The binder covers a face of the acetyltransferase YpeA formed by the target's first strand, the loop and helical turn that follow it, and the end of a nearby helix with its adjoining loop. Charged side chains lie here among small hydrophobic patches.

Target sequence: MSLEIRTFLAADHEAALALWNRCEGIGLSAADSSCAIRQFLERNPQTCFVAEEDGQIIGTVLGGNDGRRGYLYHLAVDPGQRKRGIGKLLVDACLDAMKEIGIQKCHLMVIDSNLSGQAFWEHAGWQRRQDIVLMSKDVVYVKEAGKC

The starting design is a 64-residue, three-helix minibinder: SERNRLAERIEREAVRLLRKRGGLSREQRRRFYWLLAMAMRALRRGNLRDFERYFREAMEVLAQ

Folding the sequences together gives this model.
Amino acid sequence: MSLEIRTFLAADHEAALALWNRCEGIGLSAADSSCAIRQFLERNPQTCFVAEEDGQIIGTVLGGNDGRRGYLYHLAVDPGQRKRGIGKLLVDACLDAMKEIGIQKCHLMVIDSNLSGQAFWEHAGWQRRQDIVLMSKDVVYVKEAGKC
Amino acid sequence: SERNRLAERIEREAVRLLRKRGGLSREQRRRFYWLLAMAMRALRRGNLRDFERYFREAMEVLAQ
Repeated sequence: MSLEIRTFLAADHEAALALWNRCEGIGLSAADSSCAIRQFLERNPQTCFVAEEDGQIIGTVLGGNDGRRGYLYHLAVDPGQRKRGIGKLLVDACLDAMKEIGIQKCHLMVIDSNLSGQAFWEHAGWQRRQDIVLMSKDVVYVKEAGKC
Repeated sequence: SERNRLAERIEREAVRLLRKRGGLSREQRRRFYWLLAMAMRALRRGNLRDFERYFREAMEVLAQ
């Protein structure tokens, strides 16, 4: 089967996680558990995609939004499949979908030491912001057994 | 949960049917995956009416 960009399905989680573990620059956390990813897909059914070829997941992008701005997470391409334009195809699919749901601007975060990632985004026409900083704080989360 | 396990089963079988069908355009396949995702989302939420509607639409793509 030729390369296909298609909707990220909940059943793709195991393969996606394996891919993310192989990708430098992808930070994994409890937000990447099967339950957490399923919840993300439920909230963002139109903006998450995989790249699939010969039954294998070789790329991902998770697109989310807060009703105002879009956010990209986990743009990942199998290291052995790079330089085929797969990253661009995934980003284009995600941004096209963002446009369809009324999102006009999208953000992402790149680790400051990830120079190749930063170069990729700049070449893809994304603007580096120097007028804002990211502030983070942990929020206490109560898990309910069996909910996911 | 039991509903999530059921949804996973249905999702896998639906994808198997798409792969076995063959001969669909890229746009038809994209529509199928999107409809399937919406159907599974509805099923996980207990919205059986929406599940039935989206799933039927996904199966109609396979019948083209």

Its first two helices make the contacts, reaching from the target's Glu4 and Leu9 across to Arg38, Glu42 and Pro45. All structures and binding effects here are model predictions, and experiments might show otherwise. Each mutant is compared with the reference, the best design up to that point. Mutated residues are always the binder's, and the partners they touch are the target's.

The first mutant has aspartate in place of Asn4, which rests against the target's Arg38, and serine in place of Trp34, which lies on Gln46. It underperforms badly in silico, with no reliable bound arrangement. Aspartate could in principle pair with arginine, but serine gives up a broad ring, which may cost more.

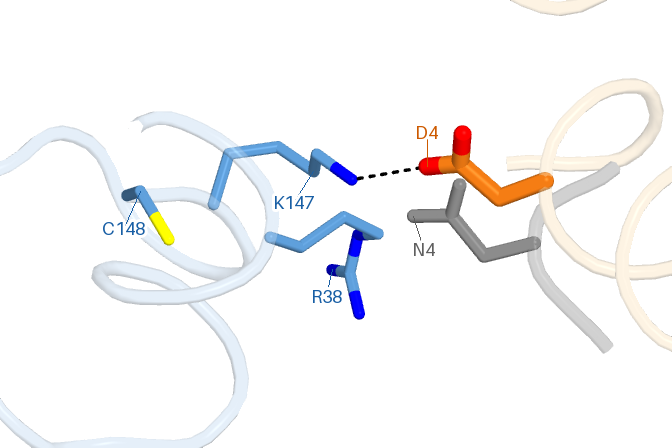
Aspartate in place of Asn4 near the target's Arg38, with the old side chain gray, the new one orange and target residues blue. In every panel, a dashed line is a polar contact in that particular model; a bond that most other predictions lack is treated as absent in the text.

Glu11 lies against the target's Leu9 and hydrogen-bonds to the backbone of Ala11, while Leu36 grazes Leu9. Aspartate in place of Glu11, with isoleucine in place of Leu36, is predicted to weaken binding greatly. The model cannot place this binder with confidence. Aspartate keeps the charge but may be too short to reach the backbone.

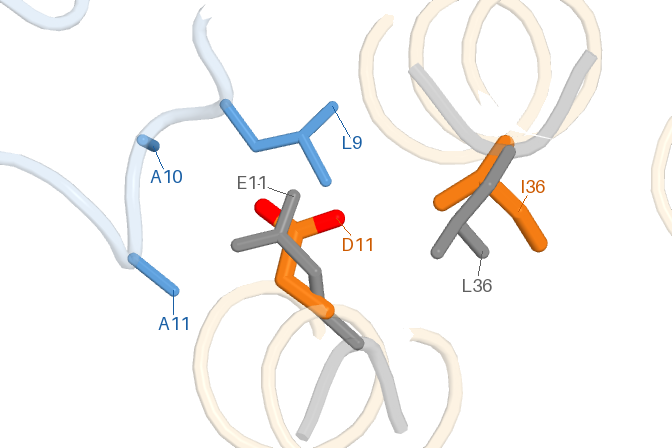
Aspartate in place of Glu11 and isoleucine in place of Leu36, by the target's Leu9, Ala10 and Ala11.

Valine in place of Glu11 comes with isoleucine in place of Arg26, which hydrogen-bonds to the target's Leu3 backbone, and glutamine in place of Arg44, which leans on Arg38 despite their like charge. This mutant also falls far short in silico, and its docking is uncertain. Neither valine nor isoleucine has a side chain that can hydrogen-bond, which plausibly outweighs any relief from repulsion.

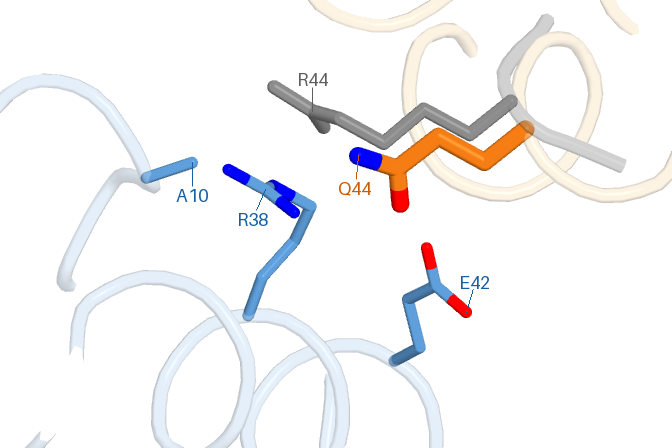
Glutamine in place of Arg44, overlaid on the reference pose near the target's Arg38 and Glu42.

The next mutant carries isoleucine in place of Asn4, beside the target's Arg38, plus valine in place of Ile10 and glutamate in place of Leu48, neither in steady contact. Predicted binding is essentially unchanged, and the starting design remains the reference. Ile4 still meets Arg38, suggesting that a nonpolar side chain can use the arginine's carbon stem.

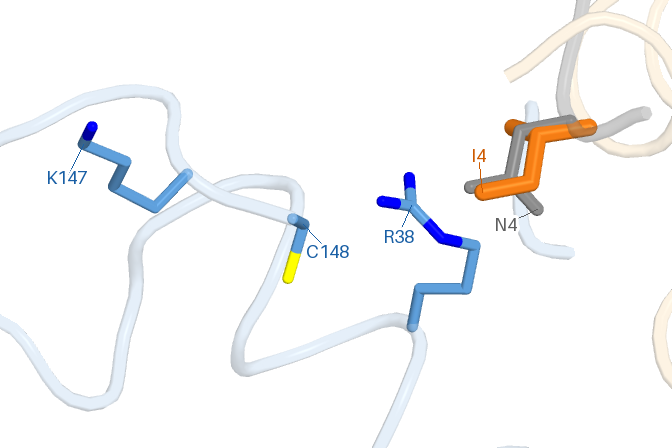
Isoleucine in place of Asn4, beside the target's Arg38.

Glu8 only brushes the target's Arg38, and Trp34 covers Gln46. With tyrosine in place of Glu8 and phenylalanine in place of Trp34, the mutant outperforms the reference in silico and replaces it. Tyr8 settles against Ala10, Ala11 and Arg38 and hydrogen-bonds to that arginine, as the binder's Asn4 now does too. Phe34 keeps the Gln46 contact. The tyrosine probably fills underused space, though the two mutations share the credit.

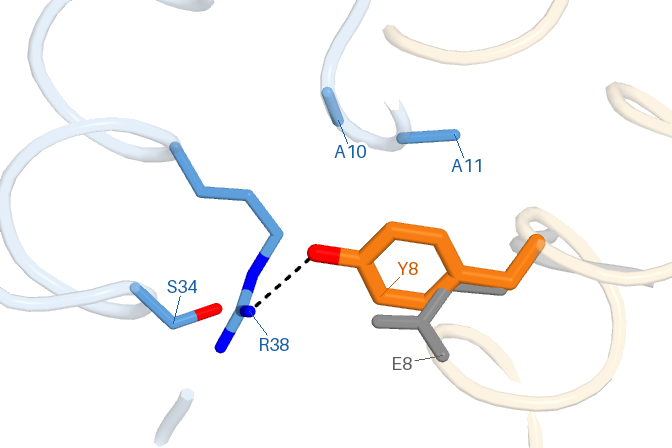
Tyrosine in place of Glu8, among the target's Ala10, Ala11 and Arg38.

In this reference, Arg26 hydrogen-bonds to the target's Ser2, Arg29 forms a salt bridge with Glu4, and Arg45 has no lasting partner. Lysine in place of Arg26 and Arg45, with glutamine in place of Arg29, is predicted to weaken binding sharply. No dependable pose emerges. Losing the positive charge opposite Glu4 is a likely contributor.

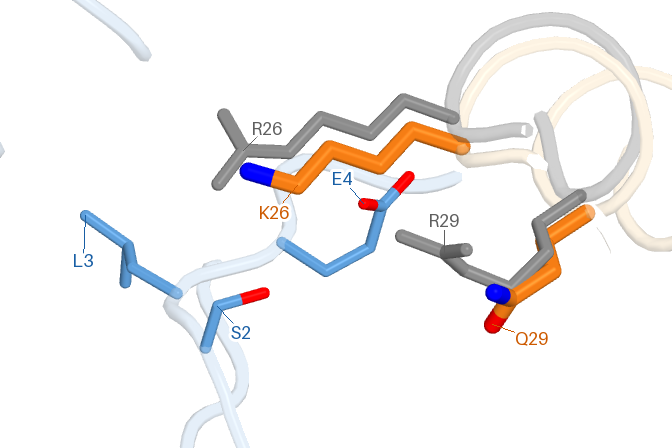
Lysine in place of Arg26 and glutamine in place of Arg29, near the target's Ser2, Leu3 and Glu4.

Another mutant puts glycine in place of Asn4, a partner of Arg38; leucine in place of Glu11, the link to Leu9 and Ala11; and leucine in place of Arg30, which skims Glu4 and Ile5. It underperforms by a wide margin in silico and has no trustworthy placement. Glycine can loosen a helix, and leucine cannot supply Glu11's hydrogen bond. The Glu11 mutants all suggest that this bond matters, but none changes it alone.

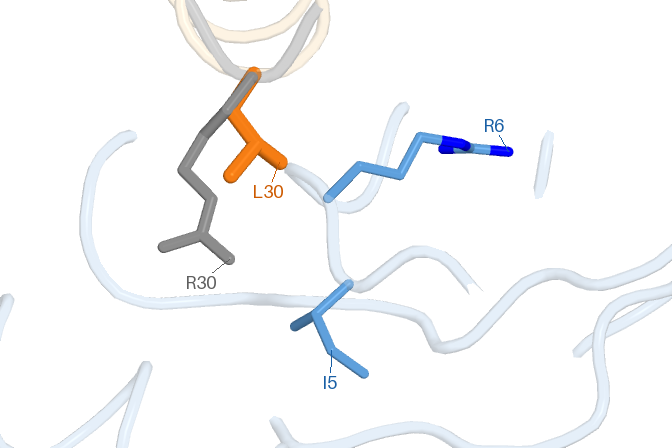
Leucine in place of Arg30, overlaid on the reference pose near the target's Ile5 and Arg6.

Tryptophan in place of Arg26, the partner of the target's Ser2, is paired with leucine in place of Phe34, which sits on Gln46. A large loss of binding is predicted. Trp26 finds no steady partner, although Leu34 still reaches Gln46. The binder's Asn4 leaves Arg38 and its Arg29 fits less snugly against Glu4, so the whole binder may have shifted.

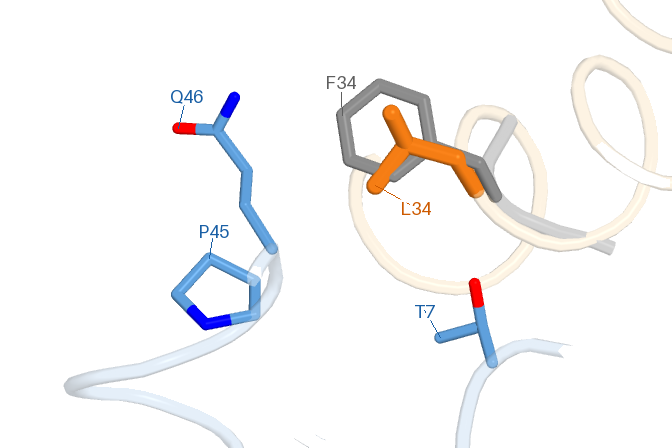
Leucine in place of Phe34, near the target's Thr7, Pro45 and Gln46.

Arg19 pairs with the target's Glu52 while lying near the like-charged Arg6. A mutant with lysine in place of Arg19, and histidine in place of both Arg29 (on Glu4) and Phe34 (on Gln46), underperforms heavily in silico. Lys19 keeps the salt bridge and His34 the contact, but His29 offers Glu4 a hydrogen bond without a salt bridge, and the binder's Asn4 loses its bond to Arg38. Mostly neutral histidine is probably a poor substitute for arginine opposite an acid.

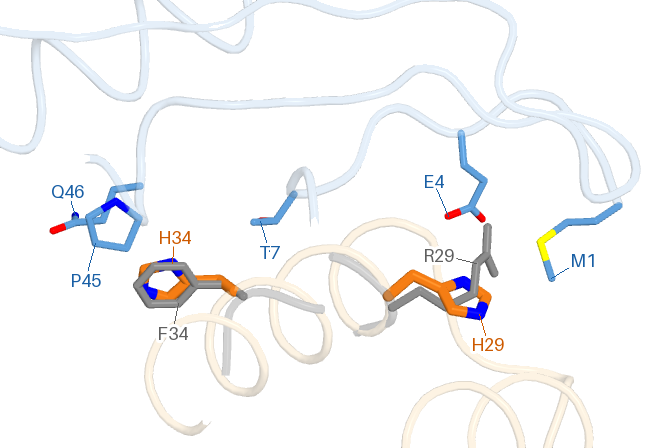
Histidine in place of Arg29 and Phe34, near the target's Glu4, Pro45 and Gln46.

Alanine in place of Tyr8 removes the ring lying on the target's Ala10, Ala11 and Arg38, and tryptophan in place of Phe34 restores the original residue at Gln46. Together they are predicted to weaken binding severely. Ala8 makes no steady contact, the binder's Asn4 loses Arg38, and Trp34 only grazes Thr7, Pro45 and Gln46. The ring at position 8 may help seat its neighbors.

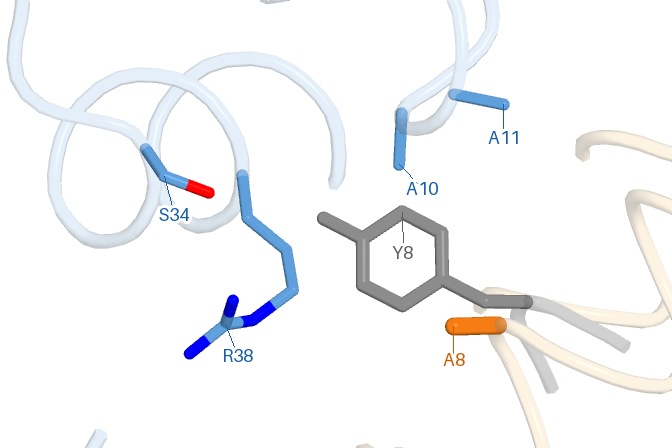
Alanine in place of Tyr8, opposite the target's Ala10, Ala11 and Arg38.

Isoleucine in place of Asn4, now hydrogen-bonded to the target's Arg38, returns alongside valine in place of Arg12, which has no steady contact. The mutant far outperforms the reference in silico and takes its place. Ile4 rests on Arg38, Val12 brushes Ala11, and the binder's Arg44 gains a salt bridge with Glu42, while Tyr8 slips off Ala10. Since Ile4 appeared earlier in a neutral mutant, the gain may depend on Val12 or on the neighboring Tyr8.

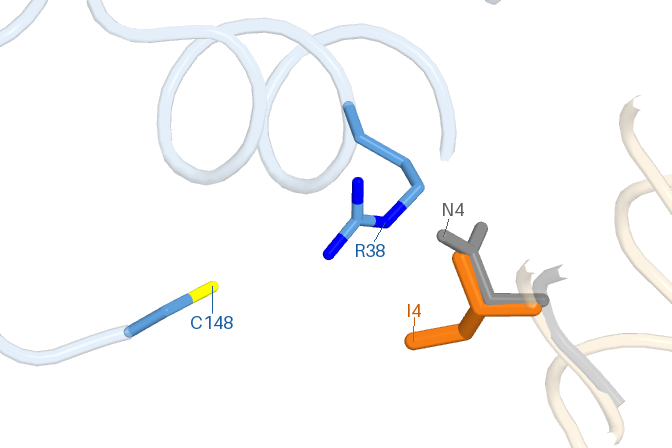
Isoleucine in place of Asn4, with the target's Arg38 and Cys148.

Neither Ile10 nor Phe55 touches the target consistently. Valine in place of Ile10 and tyrosine in place of Phe55 are predicted to weaken binding. The new residues also stay clear of the target, so contacts offer no explanation; altered packing within the binder is possible.

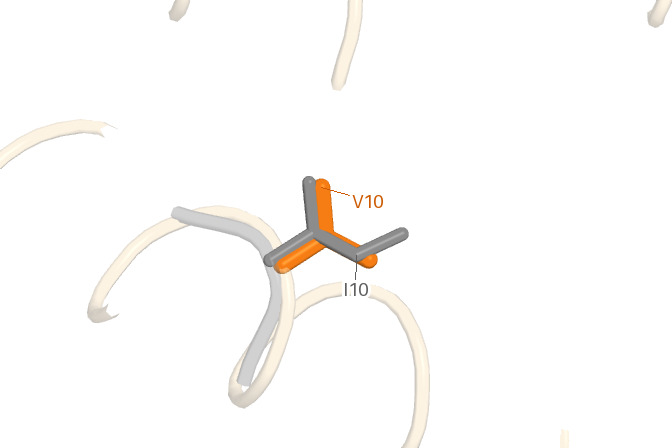
Valine in place of Ile10, with no target residue close enough to draw.

Three other residues without steady contacts change together: alanine in place of Met40, glutamate in place of Leu48 and isoleucine in place of Val61. This combination is predicted to strengthen binding and becomes the reference. None of the three engages the target, but the binder's Glu11 now nestles against Ala11, and its Arg44 loses the close charge encounter with Arg38 along with some packing against Glu42. The benefit is presumably indirect.

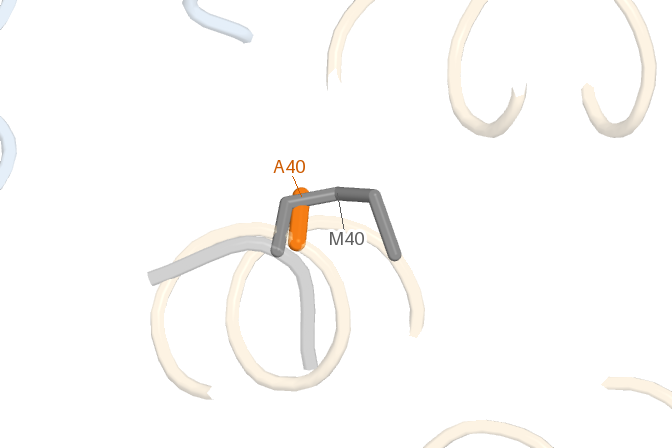
Alanine in place of Met40, with no target residue within drawing range.

Arg26 now only grazes the target's Leu3, whereas Tyr33 lies across Arg6 and Leu9. With asparagine in place of Arg26 and proline in place of Tyr33, the mutant underperforms drastically in silico. Asn26 has no steady partner, Pro33 just skims Arg6, Thr7 and Leu9, and the binder's Arg41 comes off Pro45. Proline removes the ring and probably distorts the second helix.

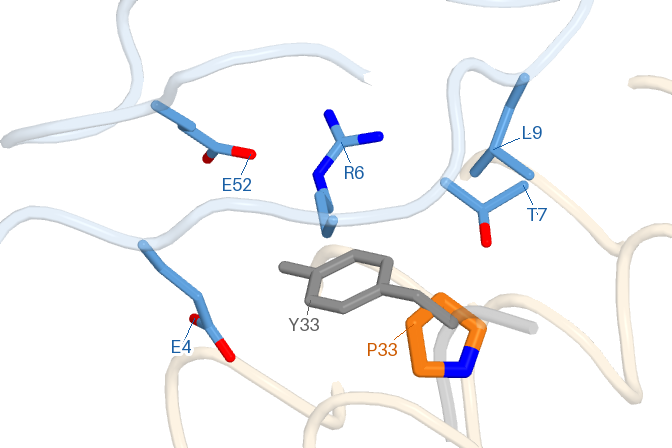
Proline in place of Tyr33, near the target's Arg6, Thr7 and Leu9.

Met38 and Arg41 both press on the target's Pro45, and Arg41 also lies along Glu42 and hydrogen-bonds to its backbone. Tyrosine in place of Met38 and Arg41 is predicted to weaken binding. Tyr38 keeps Pro45, but Tyr41 retains only the packing against Glu42, and the binder's Glu11 comes off Leu9. Arginine's flexible reach and positive charge likely suit this acidic helix end better.

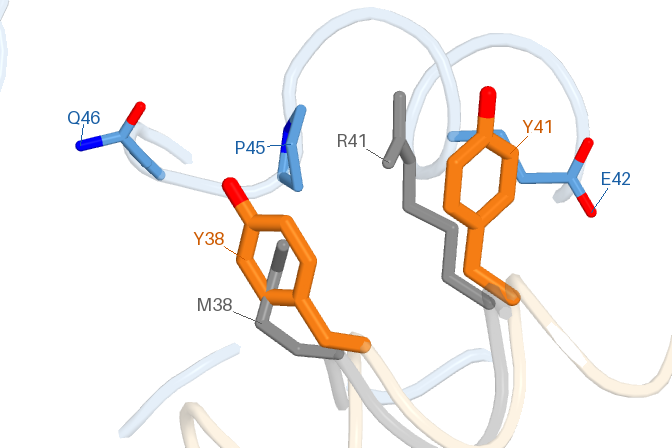
Tyrosine in place of Met38 and Arg41, near the target's Glu42, Pro45 and Gln46.

A further mutant has leucine in place of Tyr8 (on Ala11), glutamine in place of Arg29 (paired with Glu4) and tryptophan in place of Tyr33 (on Arg6 and Leu9). In silico it underperforms by a long way, leaving the binding mode unresolved. The lost charge is again suspect, but both altered tyrosines could contribute.

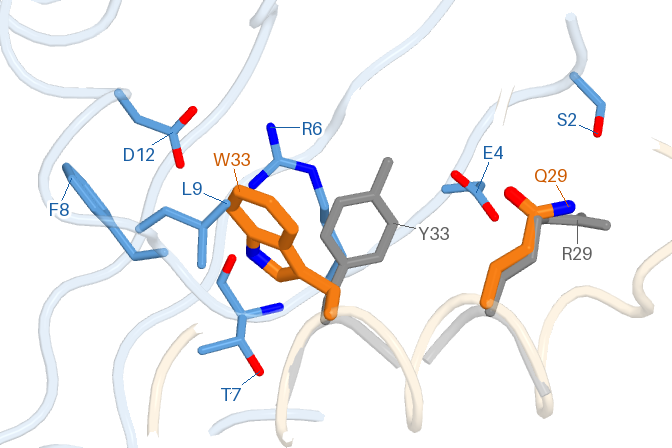
Tryptophan in place of Tyr33 and glutamine in place of Arg29, overlaid on the reference pose near the target's Glu4, Arg6 and Leu9.

The best design is therefore the reference carrying Ile4, Tyr8, Val12, Phe34, Ala40, Glu48 and Ile61. It has a confidently modelled interface and far outperforms the start in silico.

Final sequence: SERIRLAYRIEVEAVRLLRKRGGLSREQRRRFYFLLAMAARALRRGNERDFERYFREAMEILAQ

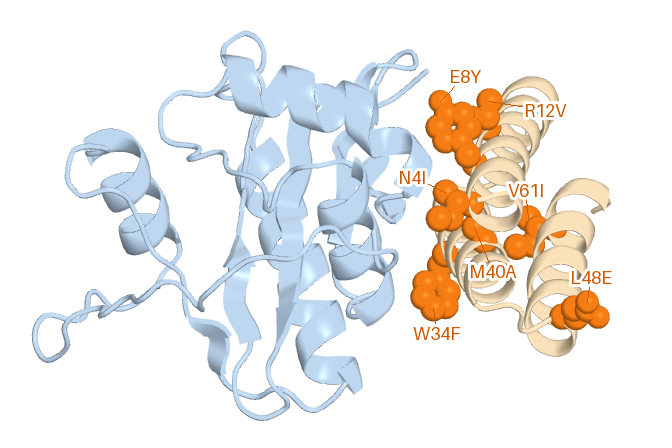
The final complex, with the target pale blue, the binder pale orange and side chains that differ from the start as orange spheres.

On the binder's first helix, the predictions favor a hydrophobic Ile4 against the target's Arg38, an aromatic Tyr8 over Ala11, and a full-length Glu11 reaching the backbone of Ala10 and Ala11. On the second, they favor Tyr33 across Arg6 and Leu9, Phe34 on Gln46, and Met38 on Pro45. Positive side chains meet the target's acids: Arg19 at Glu52, Arg29 at Glu4, and Arg41, Arg44 and Arg45 around Glu42. They argue against shortening Glu11 or making it nonpolar, neutralizing Arg29, shrinking the rings at positions 8 and 34, and putting proline in the second helix. Arg26 also deserves caution despite its light final contact. Every mutant combines mutations, so these preferences for individual positions remain inferences.